# Binding a strand edge and its charged rim on an NC10 response regulatory domain

A binder at this site has to satisfy two kinds of chemistry. A strand edge offers backbone hydrogen-bonding groups among valines, leucines and alanines, while arginines and other polar residues surround it. Covering the nonpolar surface releases water, but any polar group buried in the process needs a new partner.

The target is a response regulatory domain-containing protein from unclassified candidate division NC10, possibly represented here by a single domain.

Target sequence: MSRILVLVVSDSQTEVRVLSEIVREQSGGEAVVVGAAGRGEQALSRALALRPHVILVNVDPAKDGDLEIIPRLRGLFVDVGIIALSAQEDAGLGEDARIGGADRTVAQGRVSTALAAAIREAARLARTRQRMADQSTLEQTS

Starting 82-residue minibinder: MSEEELREFIERAIELAERAAEELREEGDVSPYIWTVLPGEEPPAPEEFLPEGGDYVRVLAMLIVSREDGVRVYVYIIVRRR

Modelled complex:
């Protein structure tokens, strides 16, 4: 059975542990957290090396640079789903994350009910983007 | 190691973790955690995966190593009392 491999970008080991439990339980084992990374260059290098299907990024509105990692990840990967986890249902924060390239935004208060569905959808969208990118390459070379 | 080979390696490690977890389910509520470690990195200690105030009866650690490129998968299985 093929799994959705998930990387968590967070500076909090407690959050990584809690998210690992939620992802496994809510998805019935279909999705598994297989590692974590802090923000910044480690997140980029870890994602390049591990090639997860989906990346969960914790964003903190109190930090200016939290959303910055999302467009960097999007620019490196067409075939990876990106989910922003926000401290609250803040329409501005969620919209900024989507503009930066996140496939979905999930408020922390809804993680226990909505995260598995978001992961499946982000993985699906990543596969769709990969197919469209491959199709465009073929059209350019024909 | 190719991207496909790495994913297959990690998936096999997940399968081993699930089998080990299934064998322990008679002892309590079982939570497997999986951590892939790149060459030159340190794994987290199993204590970092313990819930605060958690009541647990066993912690099992497994290490799965790729022979060719040094990628390691640590599997920590936490068994909590029901």
């Amino acid at each position: 059975m093929s799994r959705i491999l998930v990387l968590v970008v967070s500076d909090s080991q407690t959050e990584v542990r809690v998210l690992s439990e939620i992802v496994r339980e809510q998805s019935g084992g279909e999705a598994v957290v297989v590692g974590a990374a802090g923000r910044g260059e480690q997140a980029l290098s870890r994602a390049l090396a591990l090639r997860p299907h989906v990346i969960l990024v914790n964003v903190d509105p109190a930090k200016d640079g939290d959303l910055e990692i999302i467009p960097r990840l999007r620019g490196l990967f067409v075939d990876v789903g990106i989910i922003a986890l926000s401290a609250q249902e803040d329409a501005g924060l969620g919209e900024d994350a989507r503009i930066g390239g996140a496939d979905r935004t999930v408020a922390q208060g809804r993680v226990s009910t909505a995260l598995a569905a978001a992961i499946r959808e982000a993985a699906r969208l990543a596969r769709t983007r990969q197919r469209m990118a491959d199709q465009s390459t073929l059209e350019q070379t024909s | 190691m190719s991207e496909e080979e790495l994913r297959e390696f990690i998936e096999r490690a997940i399968e081993l973790a699930e089998r080990a977890a299934e064998e322990l389910r008679e002892e309590g509520d079982v939570s497997p955690y999986i951590w892939t470690v790149l060459p030159g990195e340190e794994p987290p200690a199993p204590e970092e995966f313990l819930p605060e105030g958690g009541d647990y009866v066993r912690v099992l650690a497994m290490l799965i190593v790729s022979r060719e490129d040094g990628v390691r998968v640590y599997v920590y299985i936490i068994v909590r009392r029901r």

All structures and binding effects are computed, not measured, and may be mistaken.

The binder presents its first helix, its first strand and the following loop to the target. Each candidate carries one or more swaps in the binder and is compared with the parent, the best design up to that point.

## The strand, the loop and the middle of the helix

Candidate 1 combines p.Ile34Ala and p.Phe49Tyr. Binder Ile34 rests against target Val34, while Phe49 only grazes target Gln13 and Arg17. Predicted binding is sharply reduced. No reliable pose emerges, so the new contacts are unknown. Alanine removes nonpolar bulk and tyrosine adds a hydroxyl, and either could be responsible.

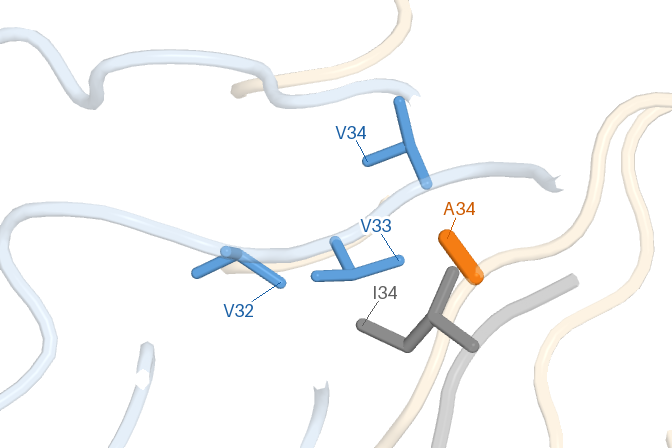
The p.Ile34Ala swap near target Val32, Val33 and Val34, with the old side chain gray, the new one orange and target residues blue. Dashes in these pictures mark polar contacts in a single prediction; the text follows the consensus of the predictions, so the two can differ.

Candidate 2 carries p.Glu48Asp, shortening a loop residue at the margin of target Gln13 and Arg17. Predicted binding is essentially unchanged, and the parent stays. Asp48 settles against target Gln13, while binder Ile34 loses contact with target Val34. Keeping the charge at a peripheral position plausibly makes this a mild change.

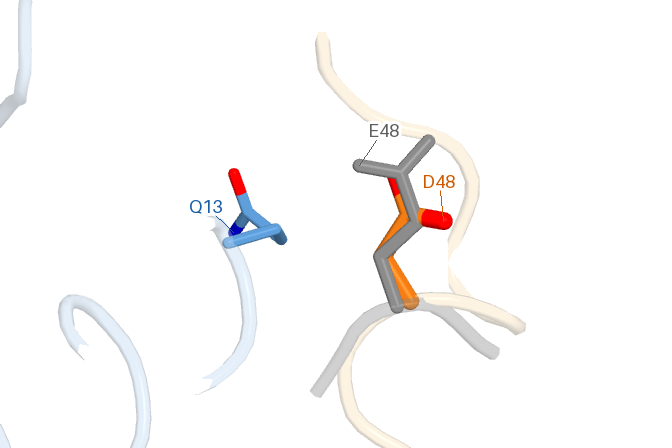
The p.Glu48Asp swap beside target Gln13.

Candidate 3 pairs p.Ile10Thr with p.Leu50Tyr. Binder Ile10 lies on target Leu5 and Val34, and binder Leu50 skims target Arg17. The candidate underperforms in silico. Its placement is too uncertain to interpret. Threonine would bring a hydroxyl into a nonpolar patch, but the bulkier loop residue may also contribute.

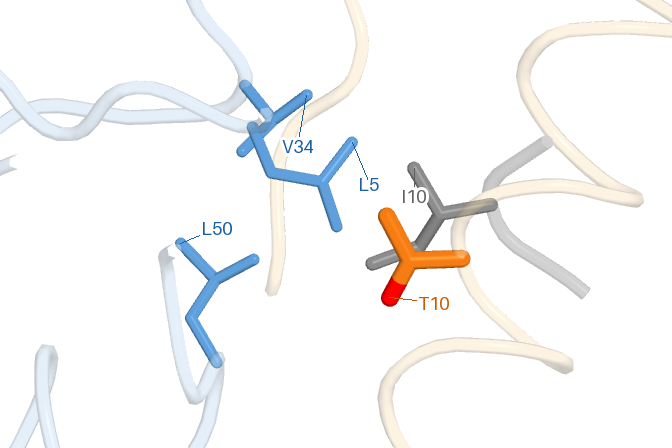
The p.Ile10Thr swap with target Leu5, Val34 and Leu50.

In candidate 4, p.Leu38Gln alters a residue that covers target Arg46, Ala49 and Leu50, and p.Glu48Gly removes a side chain that brushes target Gln13 and Arg17. Computed binding goes down steeply, and the model finds no dependable arrangement. Glutamine may suit the nonpolar surface poorly, or glycine may loosen the loop.

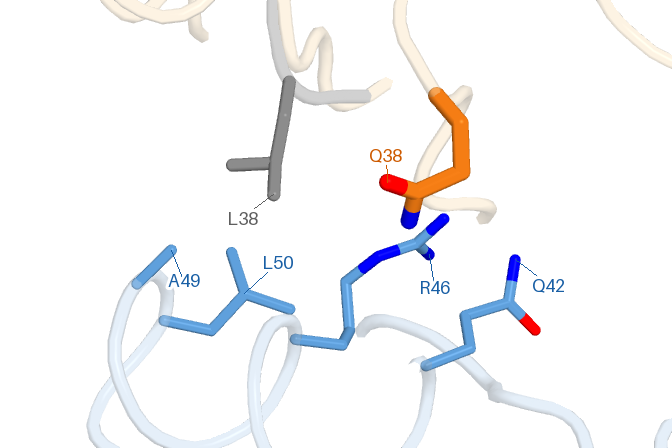
The p.Leu38Gln swap, overlaid on the earlier design's pose, with target Gln42, Arg46, Ala49 and Leu50.

## The helix face

Candidate 5 introduces p.Arg7Lys, p.Glu11Ser and p.Glu18Trp. Binder Arg7 touches target Leu5 and His53 and hydrogen-bonds to the Arg51 backbone. Glu11 bonds to target Ser2 and the Arg3 backbone, and Glu18 forms a salt bridge with that arginine. The modelled interaction gets weaker. Lys7 preserves the old contacts, but Ser11 hardly reaches the target, and Trp18 lies against target Arg24. The lost polar bonds are a likely cost, even though binder Glu15 now pairs with target Arg3.

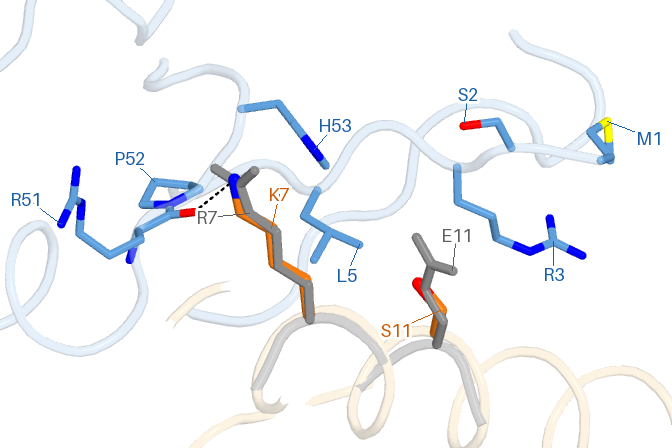
The p.Arg7Lys and p.Glu11Ser swaps with target Ser2, Arg3, Leu5, Arg51 and His53.

Candidate 6 carries p.Glu3Trp and p.Glu11Tyr. Binder Glu3 forms a salt bridge with target Arg51 but sits near the like-charged Asp79, and Glu11 bonds to target Ser2 and Arg3. Predicted binding is improved, making this the new parent. Trp3 leans on target Arg51, Tyr11 spreads over target Ser2, Arg3 and Leu5, and binder Pro51 gains contact with target Arg17. Broader aromatic contact and relief of charge repulsion may both help, although the swaps are not tested separately.

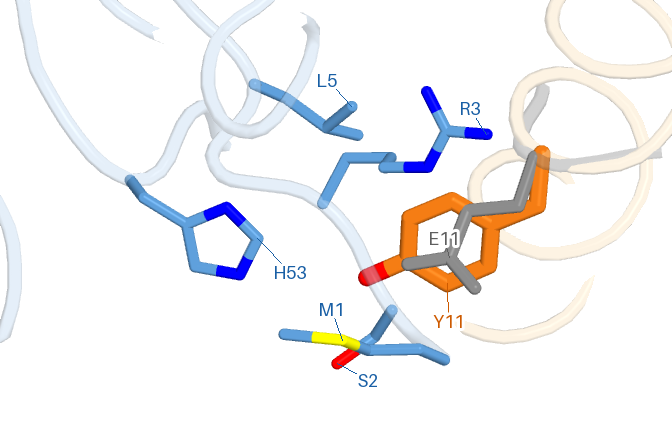
The p.Glu11Tyr swap with target Met1, Ser2, Arg3, Leu5 and His53.

## The paired strand and its neighbours

Candidate 7 combines p.Thr36Val, p.Glu48Asn and p.Glu52Pro. Binder Thr36 pairs backbone to backbone with target Val34, makes a further hydrogen bond to that backbone, and contacts target Arg46 and Leu50. Glu48 touches target Gln13, and Glu52 has no consistent partner. This candidate outperforms the parent in silico and replaces it. Val36 keeps the strand pairing without the extra bond, Asn48 and Pro52 stay peripheral, and binder Ile10 and Ile34 lose contact with target Val34. Valine may suit the nonpolar surroundings, or proline may stiffen the loop; the contacts alone do not explain the gain.

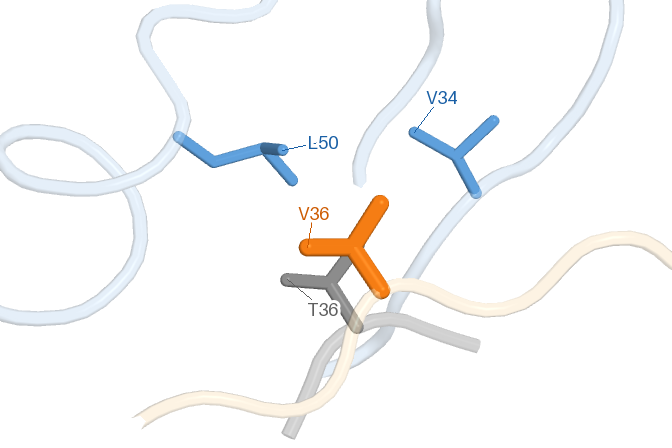
The p.Thr36Val swap between target Val34 and Leu50.

Candidate 8 introduces p.Glu41Pro and p.Leu50Gln. Binder Glu41 forms a salt bridge with target Arg46, and binder Leu50 is only marginally in contact with target Arg17. The modelled interaction gets much weaker. Neither new residue holds a target contact. Binder Tyr33 loses target Glu21, which pairs with binder Arg80 instead, and binder Pro51 leaves target Arg17. The missing Glu41 bridge and a reshaped loop are both plausible causes.

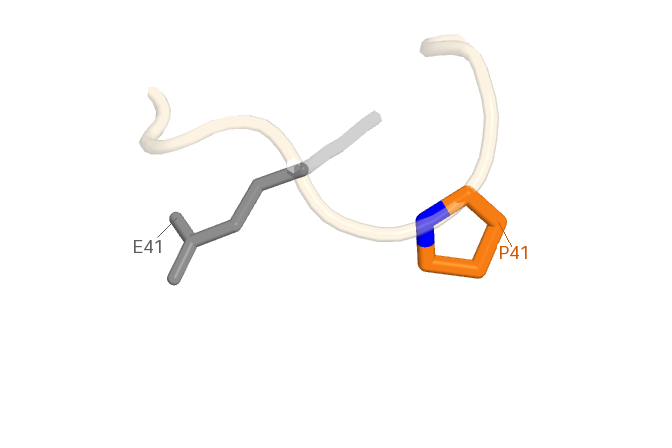
The p.Glu41Pro swap, with the old binder overlaid on the new pose and no target residue near enough to show.

Candidate 9 makes one swap, p.Pro32Val, where the binder's strand meets target Arg24. Computed binding goes up, and the swap is carried forward. Binder Val32 keeps that contact, binder Ile34 reaches target Val32, and Ser31 takes over from Tyr33 in bonding to target Glu21. Valine favors strand geometry and restores the backbone NH that proline lacks, so a better-seated strand is a reasonable inference. The gain comes despite binder Arg25 approaching the like-charged target Arg24.

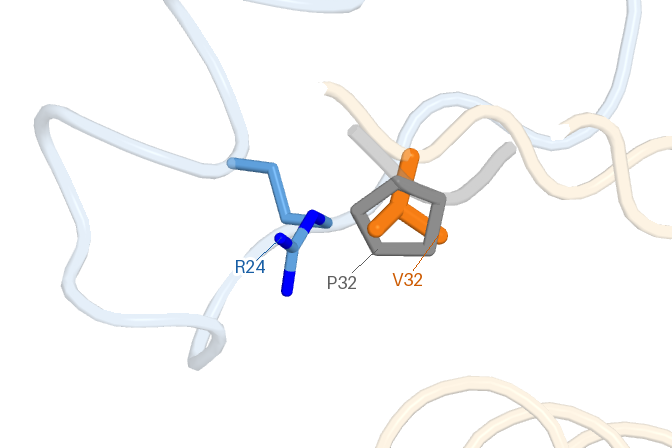
The p.Pro32Val swap beside target Arg24.

Candidate 10 pairs p.Trp3Gln with p.Tyr33Asp. Binder Trp3 contacts target Ala49 and Arg51, and Tyr33 lies across target Arg17 and Ser20. Predicted binding is greatly reduced. Gln3 retains only target Arg51, Asp33 hydrogen-bonds to target Ser20, and neighbouring strand contacts rearrange, breaking the bond from binder Ser31 to target Glu21. The new polar bonds apparently cannot compensate for the aromatic surface removed.

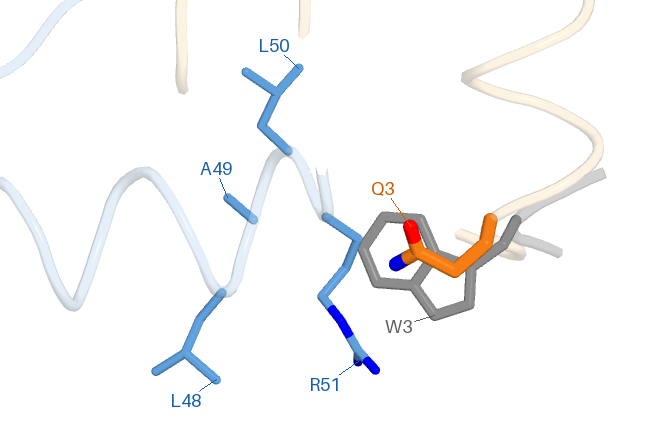
The p.Trp3Gln swap with target Leu48, Ala49, Leu50 and Arg51.

## The polar rim

In candidate 11, p.Glu18Asp shortens a side chain that bridges to both target Arg3 and Arg24. Computed binding goes down. Asp18 reaches Arg3 alone. With the charge preserved and nothing else swapped, the likely lesson is that glutamate's extra methylene lets it serve both arginines.

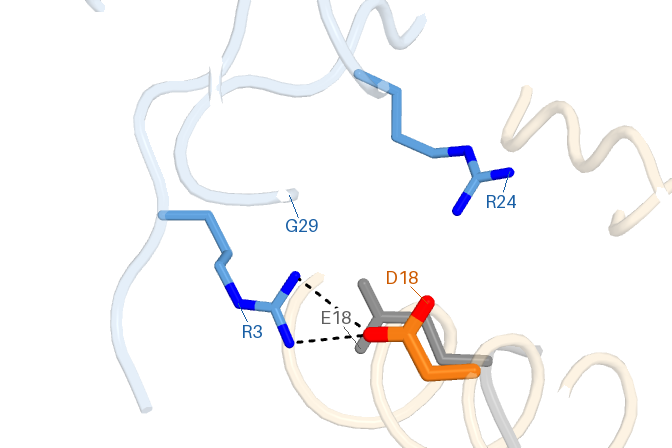
The p.Glu18Asp swap with target Arg3, Arg24 and Gly29.

Candidate 12 carries p.Trp3Pro, p.Tyr11Glu and p.Ser31Val. Binder Trp3 touches target Ala49 and Arg51, Tyr11 covers target Met1, Ser2, Arg3 and Leu5, and Ser31 bonds to target Glu21. The candidate underperforms by a wide margin in silico. Pro3 still meets target Arg51, Glu11 gains a salt bridge but contacts only target Arg3, and Val31 sits against the target's Glu21 without a hydrogen bond. Reduced coverage and a less well-satisfied carboxylate may both count against it.

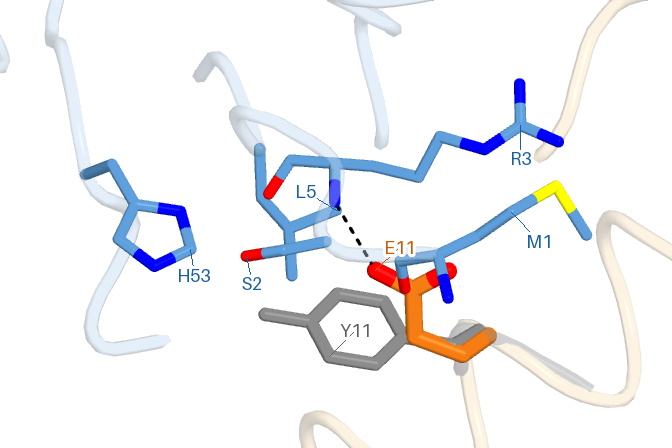
The p.Tyr11Glu swap with target Met1, Ser2, Arg3, Leu5 and His53.

## The nonpolar centre and its borders

Candidate 13 installs p.Ile34Phe, p.Glu41Tyr and p.Leu50Tyr. In the parent, binder Ile34 meets target Val32, Glu41 pairs with target Arg46, and binder Leu50 grazes target Arg17. Predicted binding falls heavily, with no trustworthy pose. Crowding by the new rings and removal of the salt bridge are possible reasons that cannot be separated.

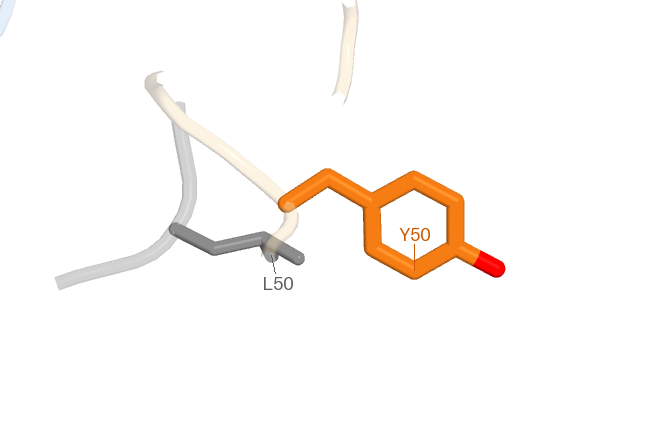
The p.Leu50Tyr swap, overlaid on the earlier design's pose, with no target residue within drawing range.

Candidate 14 combines p.Arg7Tyr and p.Trp35Asn. Binder Arg7 contacts target His53 and the Arg51 backbone, while Trp35 spans target Val16 and the stretch from Val33 to Ala36. The modelled interaction gets weaker. Tyr7 keeps the arginine's contacts and adds target Leu5, whereas Asn35 makes only glancing contact with target Val34. This points to the loss of the indole's broad surface, without proving it.

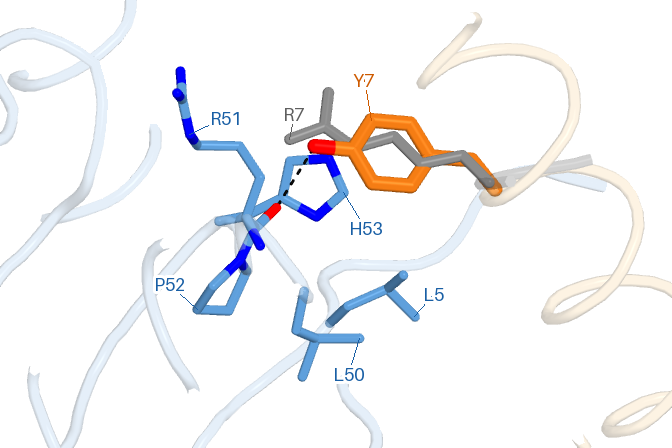
The p.Arg7Tyr swap with target Leu5, Leu50, Arg51, Pro52 and His53.

Candidate 15 introduces p.Val32Ala, p.Ile34Leu and p.Asn48Glu. Binder Val32 rests on target Arg24, binder Ile34 on target Val32, and Asn48 skirts target Gln13 and Arg17. Computed binding drops markedly. Ala32 scarcely reaches target Arg24, Leu34 shifts to target Val34, and Glu48 remains peripheral. Binder Trp35 also loses target Val33 and Val34. Removing two beta-branched residues, which favor an extended backbone, may unsettle the strand.

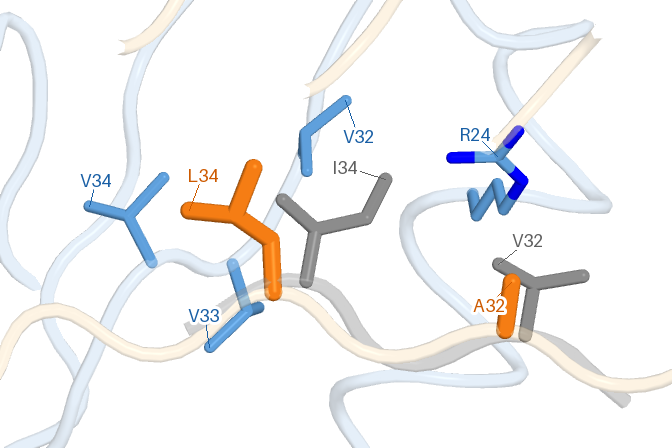
The p.Ile34Leu and p.Val32Ala swaps with target Arg24, Val32, Val33 and Val34.

## The helix start and the far loop

Candidate 16 pairs p.Trp3Pro with p.Leu6Tyr. Binder Trp3 contacts target Ala49 and Arg51, while Leu6 only just reaches target Ala49 and Leu50. Predicted binding is about the same, so the parent is retained. Pro3 largely withdraws, but Tyr6 lies against target Leu50 and Arg51 and hydrogen-bonds to the Leu50 backbone. The tyrosine may offset both the missing tryptophan and the contacts lost from binder Leu38 to target Arg46 and binder Pro51 to target Arg17.

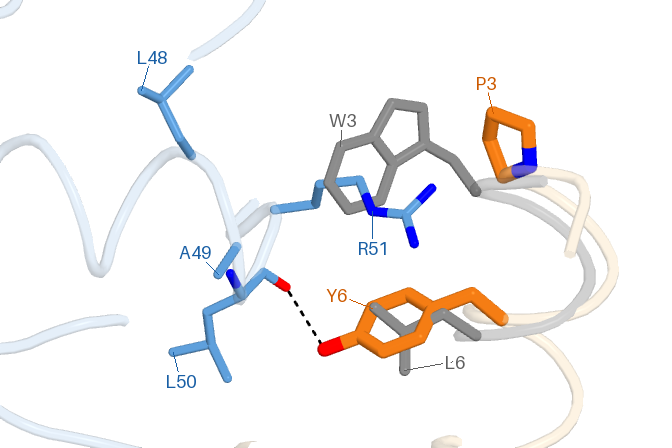
The p.Leu6Tyr and p.Trp3Pro swaps with target Leu48, Ala49, Leu50 and Arg51.

Candidate 17 carries only p.Phe49Tyr, at a loop position that brushes target Arg17. The modelled interaction gets far weaker. Tyr49 moves closer to that arginine, but binder Pro51 loses it, and binder Trp35 loses target Val33. The added hydroxyl may disturb the packing of the loop and strand. This swap could therefore also account for the result of candidate 1, leaving the cost of Ala34 unresolved.

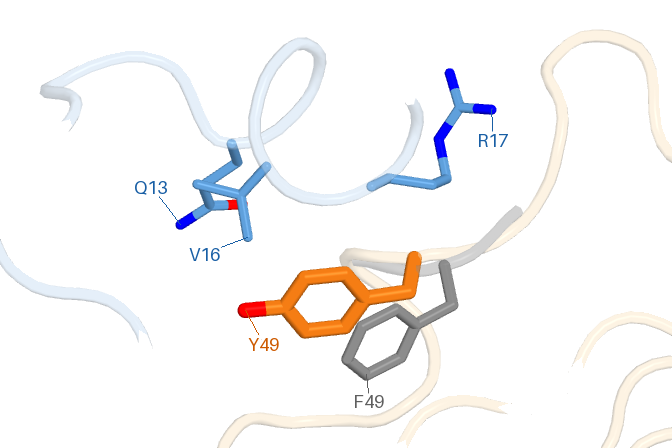
The p.Phe49Tyr swap with target Gln13, Val16 and Arg17.

Candidate 18 combines p.Leu6Tyr and p.Glu15Asp. Binder Leu6 sits at the fringe of target Ala49 and Leu50, and Glu15 bonds to the backbone of target Met1. Predicted binding is improved, and both swaps are kept. Tyr6 again covers target Leu50 and bonds to its backbone, now with Trp3 still present. Asp15 forms a salt bridge with target Arg3, while binder Leu38 loses target Arg46. Either new interaction could supply the gain.

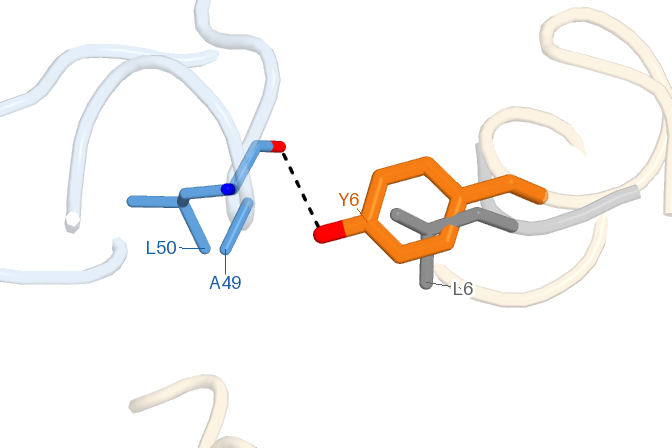
The p.Leu6Tyr swap beside target Ala49 and Leu50.

## The assembled interface

Candidate 18 is the best design overall. It carries p.Glu3Trp, p.Leu6Tyr, p.Glu11Tyr, p.Glu15Asp, p.Pro32Val, p.Thr36Val, p.Glu48Asn and p.Glu52Pro. It far outperforms the starting design in silico, and its interface is predicted with confidence.

Final sequence: MSWEEYREFIYRAIDLAERAAEELREEGDVSVYIWVVLPGEEPPAPENFLPPGGDYVRVLAMLIVSREDGVRVYVYIIVRRR

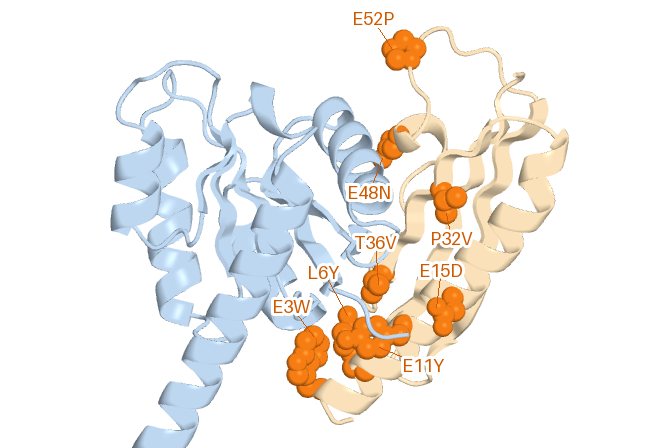
The whole final complex, with the target pale blue, the binder pale orange and side chains that differ from the start as orange spheres.

## What the target wants from a binder

The predictions favor a strand that pairs with target Val34 through the backbone of binder position 36, with beta-branched nonpolar residues at binder positions 32, 34 and 36. Of these, only Val32 is supported by a single swap. Binder Tyr33 and Trp35 supply broad aromatic contact, while Ile10, Ile14 and Leu38 cover the nonpolar surface around the target strand.

Along the binder's helix, the models favor aromatics at positions 3, 6 and 11, with the tyrosines also bonding to target backbone, though none is tested alone. At the rim, they favor acidic residues facing the target's arginines: Asp15 for Arg3, Glu41 for Arg46, and Glu18 with the reach to engage both Arg3 and Arg24. Binder Ser31 provides a hydrogen-bond partner for target Glu21.

The clearest things to avoid in the binder are proline at position 32, aspartate at 18 and tyrosine at 49. Evidence from combined swaps also argues against small or polar replacements at 10, 33, 35 and 38, and against disturbing Ile34, Glu41 or Leu50. Even a loop residue with little direct target contact can strongly affect predicted binding.